The target is a DUF342 domain-containing protein from Enterococcaceae, and the sequence shown may be one domain of it. The binder is a 90-residue minibinder.

Target sequence: MGNKNEQERSRNNRLISEKERNIDELSDDRRKLEDSLLFLNDHLQRGYRSLTSINEEDLRDGDHETLRLQRMNEEQEQLFHRHLQETEEEVLESYRSQRKVLDGEIEKLHKKRSEIPWD

Starting binder, the first baseline: MSLVEKLLEKLKKIKKDFKKESKKPKKSGKSSKSKEYIKYADEMVKGALESIEDLVKFTKSEPILERLEELMENAKIGFKNYNKRLKKKK

Predicted starting complex, target first:
Amino acid sequence: MGNKNEQERSRNNRLISEKERNIDELSDDRRKLEDSLLFLNDHLQRGYRSLTSINEEDLRDGDHETLRLQRMNEEQEQLFHRHLQETEEEVLESYRSQRKVLDGEIEKLHKKRSEIPWD
Amino acid sequence: MSLVEKLLEKLKKIKKDFKKESKKPKKSGKSSKSKEYIKYADEMVKGALESIEDLVKFTKSEPILERLEELMENAKIGFKNYNKRLKKKK
């Protein structure tokens, strides 16, 4: 059985390890979210490009129903792009905010550990 | 009900409504170009809804979930309007 100071030091070390694992999980969550947002963005870009390609001949011929359809698609694509960008920014800000908290907690635990007597 | 559960229920309703509209009989006289357009649009919408569902499942962050809800509302409105356009054209 360790003494009180060694038990405190061991408890402090476990807390630091836990916070370090929380940072790893946070980074993994960010990566998963960013990868999924990239996939959605690419998927929508390819989809809208395909719809435009199908419409190109009728657009050249001045078909007014195709012109309305194309304009509607462009408006929808612009709205999706805006919301995707805002979501990407929120993912980054959420990561930065949570990382700062975890980094601060680890810093405090290191300071506390350094203050534990060695007797 | 958690925000994640609320959004997943909303997505389920959006998927159901879209699938119901996609199954309606096509107007007679549609060209092969119109059928191709409908196919690609349908695939784009289905893939987007599945991707948004995954995004909702990947996070516990309420600020991110609120942004995903905005994305879902945009998808719901836009895909509904797109679906109306597909059904109107002869």
């Amino acid at each position: 059985m360790g003494n009180k100071n060694e038990q405190e030091r061991s408890r402090n070390n476990r807390l630091i390890s836990e916070k370090e694992r929380n940072i790893d999980e946070l980074s993994d969550d960010r990566r998963k979210l960013e990868d999924s947002l990239l996939f959605l963005n690419d998927h929508l870009q390819r989809g809208y490009r395909s719809l435009t390609s199908i419409n190109e001949e009728d657009l050249r011929d001045g078909d007014h129903e195709t012109l309305r359809l194309q304009r509607m698609n462009e408006e929808q694509e612009q709205l999706f792009h805006r919301h995707l960008q805002e979501t990407e920014e929120e993912v980054l800000e959420s990561y930065r905010s949570q990382r700062k908290v975890l980094d601060g907690e680890i810093e405090k635990l290191h300071k506390k550990r350094s203050e534990i007597p060695w007797d | 009900m958690s925000l994640v559960e609320k959004l997943l229920e909303k997505l389920k309703k959006i998927k159901k409504d879209f699938k119901k509209e996609s199954k309606k009989p096509k107007k007679s006289g549609k060209s092969s170009k119109s059928k191709e357009y409908i196919k690609y649009a349908d695939e784009m919408v289905k893939g987007a809804l599945e991707s948004i569902e995954d995004l909702v499942k990947f996070t516990k962050s309420e600020p991110i979930l609120e942004r995903l809800e905005e994305l879902m509302e945009n998808a719901k409105i836009g895909f509904k309007n797109y679906n109306k356009r597909l059904k109107k054209k002869k």

The site is a helical surface. Nonpolar residues such as L33, L37, L40, F80 and L84 offer greasy contact, while E57, D58, E86 and E90 add negative charge. The binder meets it mainly with helices 2 and 3. Structures and outcomes here are all computed; no binding has been measured.

Each mutant below is made from the baseline of the moment and replaces it only if its predicted binding is stronger.

## Mutant 1: positions 33, 71 and 75

What happens with K to N at position 33 in helix 2, plus L to I at position 71 and A to G at position 75 in helix 3?

Result: Predicted binding is much weaker, and the baseline stands. In the baseline, binder K33 forms salt bridges with the target's E57 and D58, L71 packs against H83 and L84, and A75 touches F80. The mutant has no dependable modelled placement. Losing lysine's positive charge may contribute, but the three mutations are not separated.

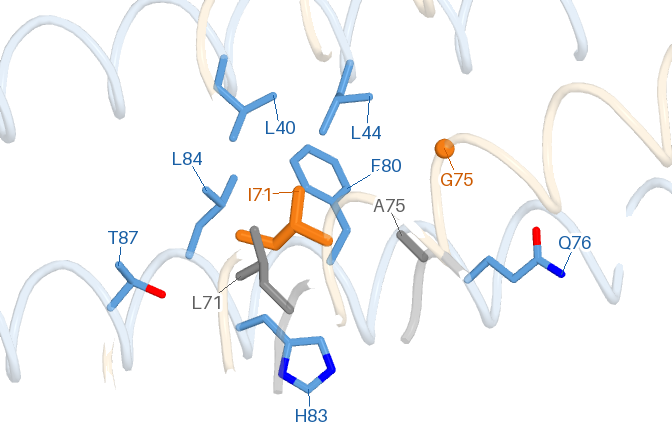
Binder mutations L to I at position 71 and A to G at position 75, old side chains gray and new ones orange, near the target's F80, H83 and L84 in blue. Only one of the repeated predictions is pictured each time, with dashes for its possible hydrogen bonds; the discussion ignores those that don't recur across predictions.

## Mutant 2: positions 37, 40 and 55

Helix 2 now takes Y to F at position 37, Y to L at position 40 and L to Q at position 55. Does the interface hold?

Result: The modelled interface deteriorates greatly, so the baseline is unchanged. Binder Y37 had packed among the target's L51, I54, N55 and L69 and hydrogen-bonded to N73; Y40 had met S50 and I54; L55 had met S36 and L37. None of these contacts can be relied on now. Polar glutamine is probably a poor match for L37, though its share of the loss is unknown.

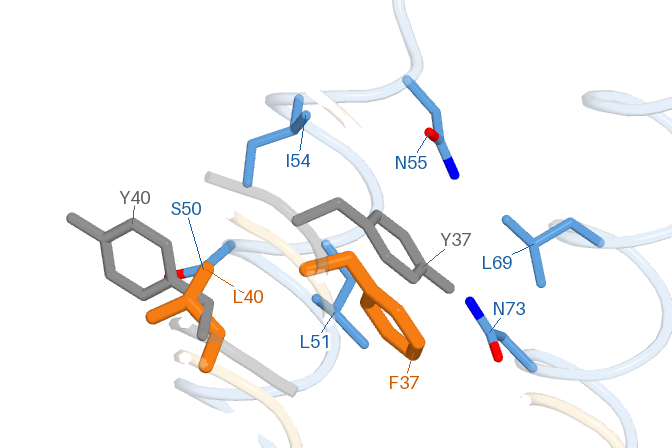
Binder mutations Y to F at position 37 and Y to L at position 40, laid onto the earlier pose, near the target's L51, I54 and N73.

## Mutant 3: positions 40, 75 and 78

What if Y to F at position 40 joins A to R at position 75 and G to S at position 78, the last two in helix 3?

Result: Predicted binding is far weaker; the baseline remains. Binder A75 had rested on the target's F80, Y40 on S50 and I54, and G78 had only brushed Q76. The model finds no trustworthy arrangement for the replacements. Arginine's bulk and charge may be awkward beside F80, but the mutations come as a set.

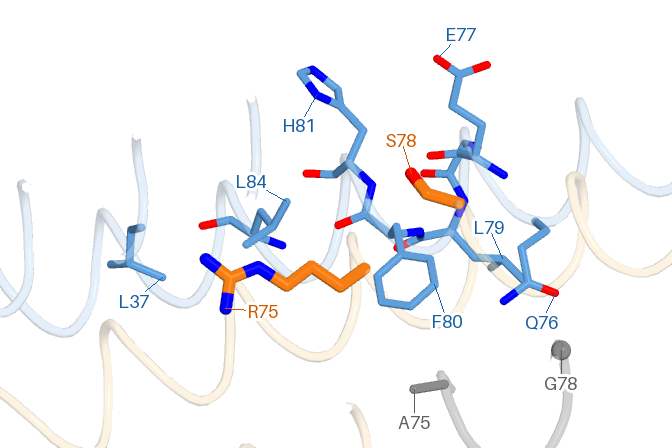
Binder mutations A to R at position 75 and G to S at position 78, laid onto the earlier pose, near the target's Q76 and F80.

## Mutant 4: positions 58, 68 and 79

Consider F to D at position 58, at the end of helix 2, with L to Q at position 68 and F to M at position 79 in helix 3. What follows?

Result: The modelled interface is much worse, and the baseline is kept. Binder F58 had packed on the target's K32, L33 and S36, F79 on F80, while L68 had made only slight contact with T87. The new pose is too uncertain to interpret. Aspartate lacks phenylalanine's nonpolar bulk, a possible cost near L33, yet its charge could suit K32. The contacts do not settle the cause.

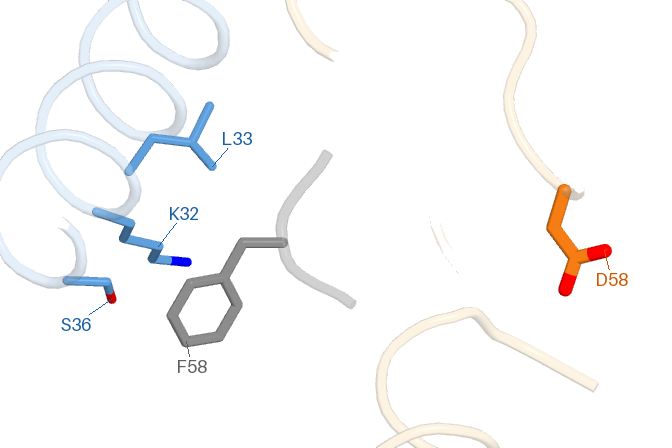
Binder mutation F to D at position 58, laid onto the earlier pose, near the target's K32, L33 and S36.

## Mutant 5: positions 64, 75 and 79

Can helix 3 accept three nonpolar replacements: I to V at position 64, A to M at position 75 and F to I at position 79?

Result: Predicted binding is weaker, and the baseline holds its place. Binder V64 keeps the target's E90 and V91 but loses S94. M75 still packs on F80, whereas I79 loses its steady contact there. A new hydrogen bond from binder S61 to S94 and packing of R67 on E86 do not rescue the result. The smaller side chains at 64 and 79 probably cover less of the target.

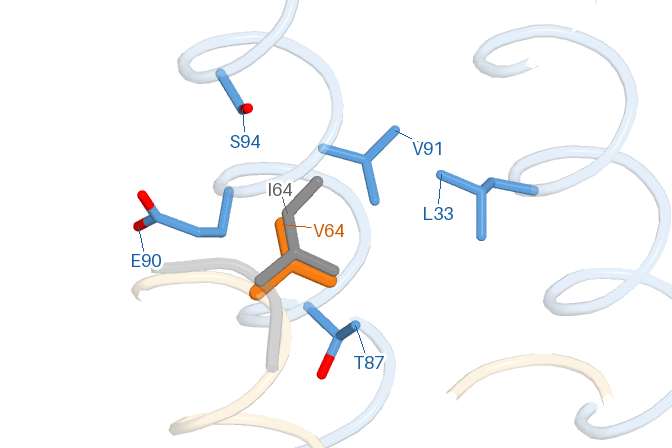
Binder mutation I to V at position 64, near the target's E90, V91 and S94.

## Mutant 6: positions 36, 44 and 51

In helix 2, what do E to M at position 36, M to Y at position 44 and S to D at position 51 do together?

Result: The modelled interface deteriorates sharply, and the baseline is retained. Before, binder E36 packed on the target's I54, S51 on L40, and M44 on L44, G47 and Y48, with a hydrogen bond from M44's backbone to H43. Those contacts are no longer predicted with confidence. Aspartate's charge may sit poorly beside nonpolar L40, although the other two mutations could matter as much.

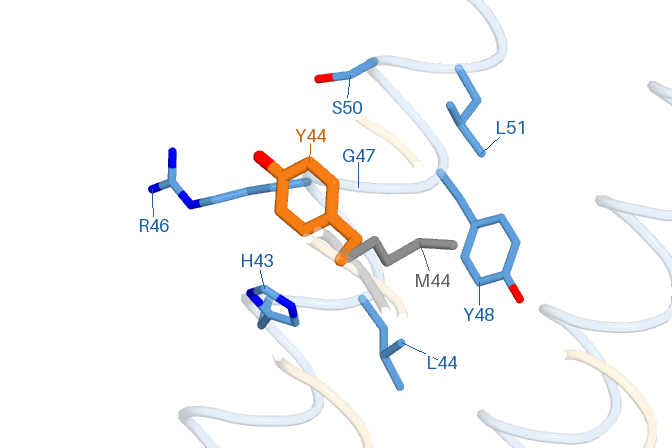
Binder mutation M to Y at position 44, laid onto the earlier pose, near the target's H43, L44, G47 and Y48.

## Mutant 7: positions 36, 52 and 74

How does the complex respond to E to W at position 36 and I to M at position 52 in helix 2, with N to S at position 74 in helix 3?

Result: Predicted binding is much weaker, leaving the baseline in place. Binder N74 had packed on the target's L79 and H83, and E36 on I54; I52 had only grazed L40. No reliable new contacts replace them. Serine is shorter than asparagine and may reach less of the target, but this set cannot isolate that effect.

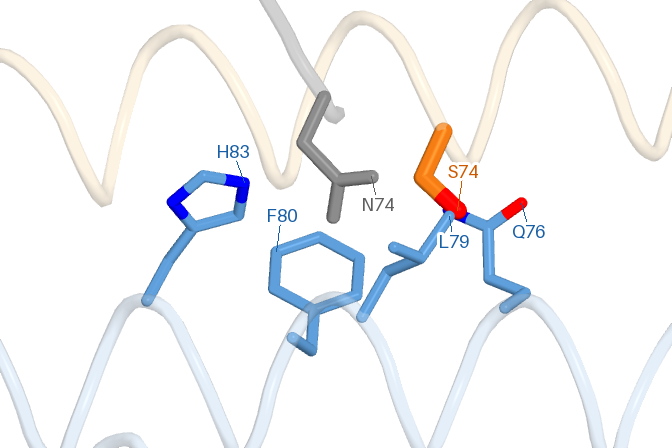
Binder mutation N to S at position 74, laid onto the earlier pose, near the target's L79 and H83.

## Mutant 8: positions 36, 61 and 81

Next come E to I at position 36 in helix 2, S to P at position 61 in the loop, and N to L at position 81 in helix 3. Where does the binder settle?

Result: It settles in a different pose, with far weaker predicted binding, so the baseline does not change. Binder I36 moves from the target's I54 to S50, P61 loses a marginal contact with S94, and L81 trades M72 for E65. Nonpolar leucine is likely a poor partner for charged E65.

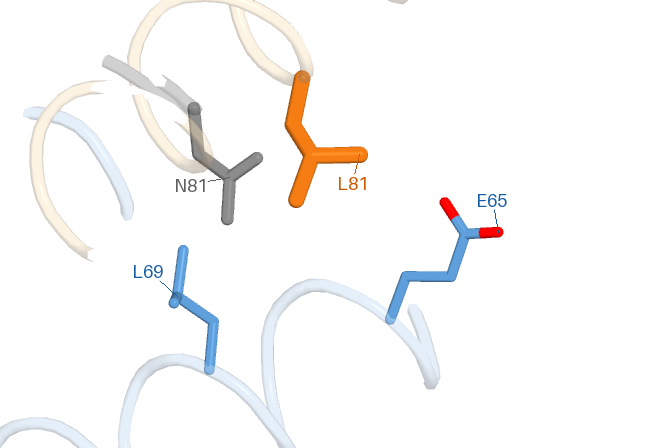
Binder mutation N to L at position 81, with the old binder laid onto the new pose, near the target's E65 and L69.

## Mutant 9: positions 51, 79 and 81

What is the combined effect of S to D at position 51 in helix 2 and F to A at position 79 plus N to D at position 81 in helix 3?

Result: The modelled interface is far poorer, and the baseline survives. Binder S51 had touched the target's L40, F79 had packed on F80, and N81 on M72. The model cannot place the mutant convincingly. Here too, a charged aspartate facing L40 is a plausible problem, not an isolated one.

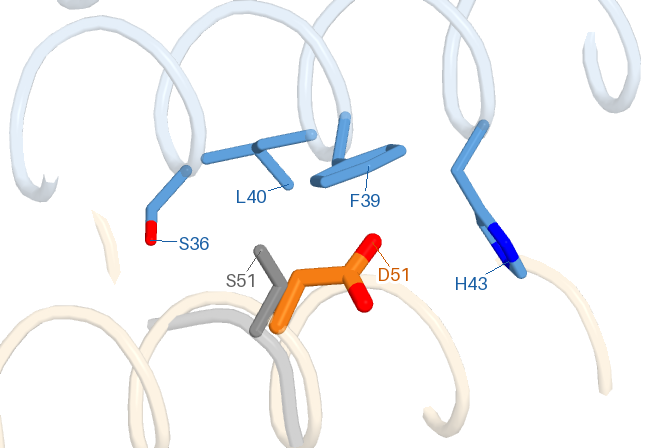
Binder mutation S to D at position 51, near the target's S36, F39 and L40.

## Mutant 10: positions 40, 55 and 85

Suppose helix 2 receives Y to E at position 40 and L to M at position 55, while helix 3 receives R to Y at position 85. Is that a gain or a loss?

Result: A gain: predicted binding is stronger, and all three mutations enter the baseline. Binder M55 keeps the target's S36 and L37 and adds L33. E40 retains I54 but gives up S50, Y85 exchanges L69 for M72, and M44 also reaches L51. F58 loses S36. Methionine's nonpolar side chain probably suits L33 and L37, though credit belongs to the set.

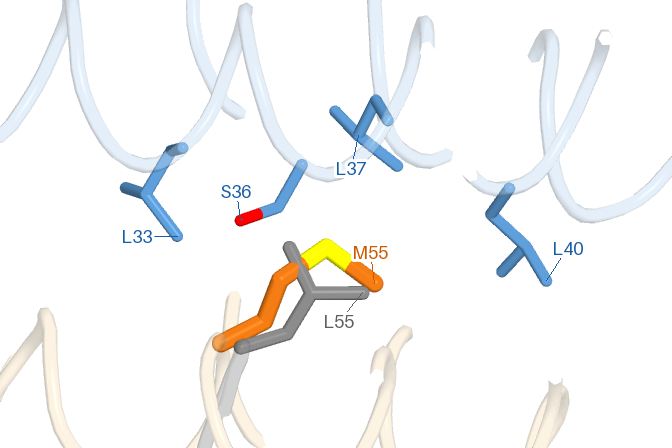
Binder mutation L to M at position 55, near the target's L33, S36 and L37.

## Mutant 11: positions 41, 70 and 74

Starting from that new baseline, what do A to N at position 41 in helix 2 and E to N at position 70 plus N to D at position 74 in helix 3 bring?

Result: The modelled interface improves, and these three mutations are carried forward too. Binder E70 had sat near the target's E86, negative beside negative; N70 instead packs on H83. D74 keeps its hydrogen bond to H83 and its packing on L79 and F80, adds packing on H83, and gains a backbone hydrogen bond to Q76. N41 still makes only slight contact with L51, and Y85 shifts from M72 to E65. Relief of the charge repulsion at position 70 is a likely contributor.

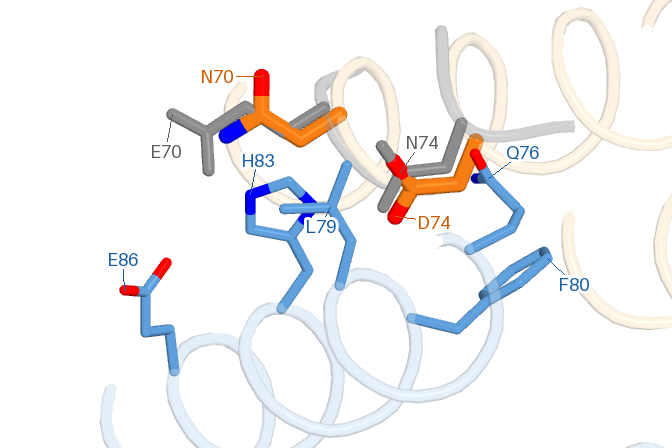
Binder mutations N to D at position 74 and E to N at position 70, near the target's Q76, H83 and E86.

## Mutant 12: positions 44, 47 and 58

Can helix 2 exchange M for I at position 44, G for V at position 47 and F for H at position 58?

Result: Predicted binding is essentially unchanged, so the baseline stays. Binder I44 keeps its backbone hydrogen bond to the target's H43 but loses L44. V47 now packs on F39 and H43, while H58 loses K32 and L33. Elsewhere, E40 gains S50 and L51, but S51 loses its hydrogen bond to the backbone of S36. Gains and losses may simply offset.

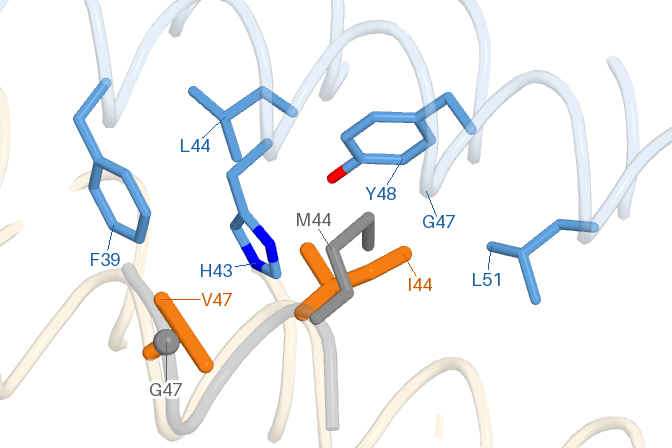
Binder mutations M to I at position 44 and G to V at position 47, near the target's F39, H43, L44 and Y48.

## Mutant 13: positions 67, 71 and 85

With R to T at position 67, L to R at position 71 and Y to F at position 85, helix 3 has its charge rearranged. Does the new pattern work?

Result: The modelled interface deteriorates greatly, and the baseline is untouched. Binder R71 gains salt bridges with the target's E86 and E90 and hydrogen bonds to H83 and T87, but loses F80 and L84. T67 gives up the salt bridge to E86, F85 moves to M72, and the whole pose shifts. The new polar contacts probably do not repay the lost nonpolar packing.

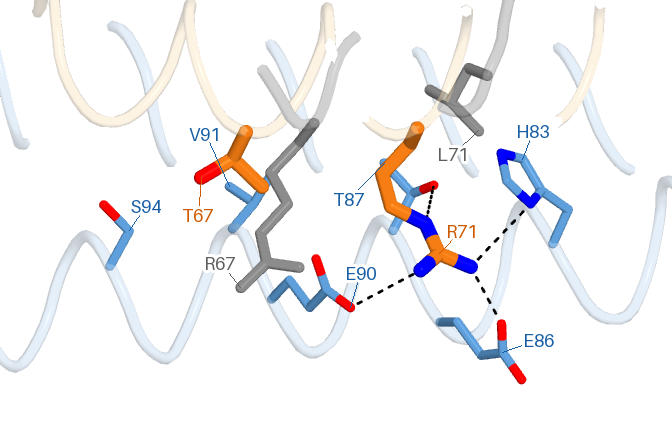
Binder mutations L to R at position 71 and R to T at position 67, with the old binder laid onto the new pose, near the target's H83, E86 and E90.

## Mutant 14: positions 47, 51 and 85

What about G to Y at position 47 and S to I at position 51 in helix 2, with Y to F at position 85 in helix 3?

Result: Predicted binding is about level, and the baseline remains. Binder Y47 packs on the target's F39 and H43. I51 keeps F39 and L40 without the hydrogen bond to S36's backbone. F85 leaves E65, retains L69 and adds R68 and M72. Nonpolar isoleucine probably fits beside F39 and L40 well enough to offset the lost hydrogen bond.

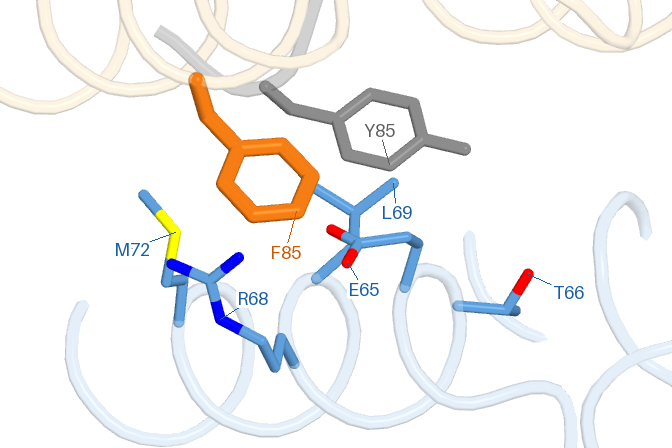
Binder mutation Y to F at position 85, near the target's E65, R68, L69 and M72.

## Mutant 15: positions 51, 63 and 70

Does anything change with S to V at position 51 in helix 2, and P to G at position 63 plus N to H at position 70 in helix 3?

Result: Very little: the modelled interface is on a par with the baseline, which is kept. Binder V51 packs on the target's S36, F39 and L40 but forfeits the hydrogen bond to S36's backbone. G63 nearly loses E90, and H70 still packs on H83. Valine's nonpolar contact may compensate for the missing hydrogen bond.

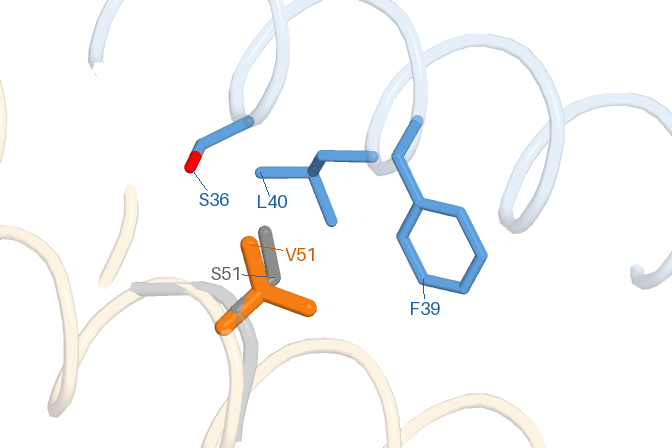
Binder mutation S to V at position 51, near the target's S36, F39 and L40.

## Mutant 16: positions 44, 47 and 55

If helix 2 takes M to I at position 44, G to T at position 47 and M to L at position 55, which contacts survive?

Result: Most survive at these positions, predicted binding is comparable, and the baseline stands. Binder L55 keeps the target's L33, S36 and L37. I44 loses L44 but not its backbone hydrogen bond to H43, and T47 packs on F39 and H43. S51 loses F39 and its bond to S36's backbone. Leucine and methionine are both nonpolar, which likely explains the preserved contacts at position 55.

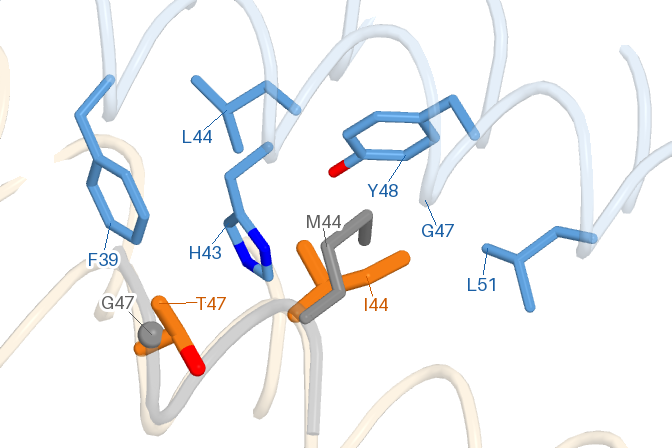
Binder mutations M to I at position 44 and G to T at position 47, near the target's F39, H43, L44 and Y48.

## Mutant 17: positions 41, 48 and 70

What do N to S at position 41 and A to Q at position 48 in helix 2, and N to I at position 70 in helix 3, add?

Result: No clear advantage: predicted binding is similar, and the baseline is retained. Binder Q48 now packs on the target's L40 and F80, S41 still only skims L51, and I70 keeps H83. Against this, M44 loses L44, R67 loses its packing on E86, and D74 loses L79. The longer glutamine probably gains reach, but losses elsewhere may cancel it.

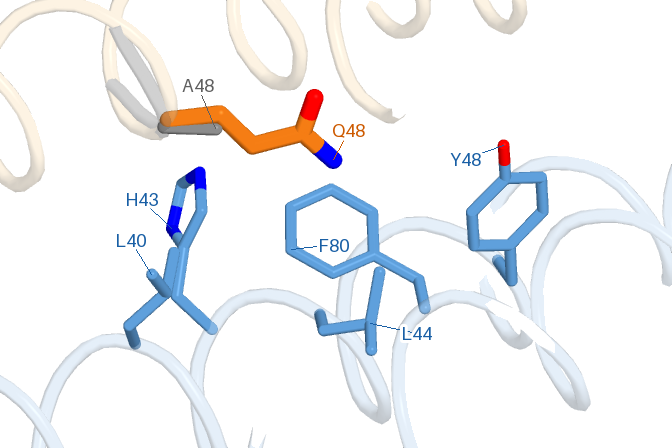
Binder mutation A to Q at position 48, near the target's L40, H43, L44 and F80.

## Mutant 18: positions 36, 41 and 71

How does the baseline compare with a mutant carrying E to R at position 36, N to H at position 41 and L to Y at position 71?

Result: The two are nearly equal in predicted binding, so the baseline is not replaced. Binder R36 still packs on the target's I54, H41 gains L51, and Y71 adds L40 while keeping F80, H83 and L84. But K33 loses its salt bridge to E57, N70 loses H83, and D74 loses F80. Tyrosine's larger aromatic side chain likely explains the added reach, with other losses balancing it.

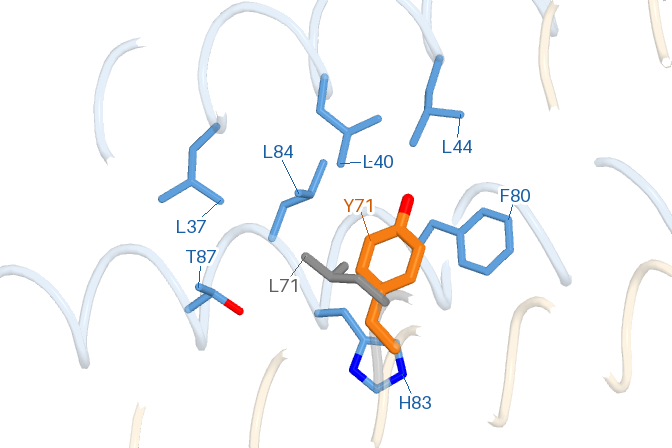
Binder mutation L to Y at position 71, near the target's L40, F80, H83 and L84.

## The final design

The overall best is the baseline set by mutant 11. It carries Y to E at position 40, A to N at 41, L to M at 55, E to N at 70, N to D at 74 and R to Y at 85. Its predicted binding is far stronger than the starting design's.

Final binder: MSLVEKLLEKLKKIKKDFKKESKKPKKSGKSSKSKEYIKENDEMVKGALESIEDMVKFTKSEPILERLENLMEDAKIGFKNYNKYLKKKK

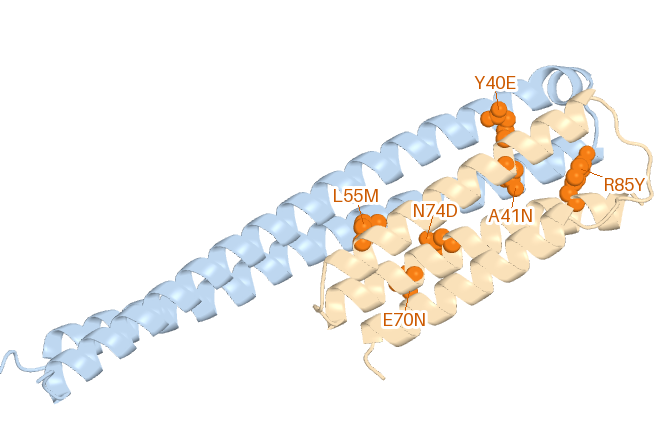
The whole final complex, with the target pale blue, the binder pale orange and the side chains that differ from the start shown as orange spheres.

## What this target wants from a binder

The predictions favor nonpolar side chains from the binder toward the target's greasy patches. Position 55 keeps its contacts as leucine or methionine, while glutamine appears only in a failing set. Position 71 works as leucine or tyrosine; the sets with isoleucine or arginine fare much worse. Position 44 accepts methionine or isoleucine. At position 51, serine, isoleucine and valine all hold up, whereas aspartate appears in two sets that collapse.

Charge needs matching. Binder K33 and R67 face acidic target residues, so positive charge is reasonable there. Near E86, position 70 is better without glutamate, and asparagine, histidine and isoleucine perform alike. At position 74, aspartate belongs to the best design, with contacts to Q76, L79, F80 and H83.

Some positions call for caution. Every set that changes A75 or F79 loses ground, though none isolates either residue. Y37 and I64 make broad contacts and are best kept. F58 looks less critical, since histidine there comes with no overall change. Filling position 47 adds contacts without a predicted gain. A new contact, then, is worth having only if the rest of the interface stays in place.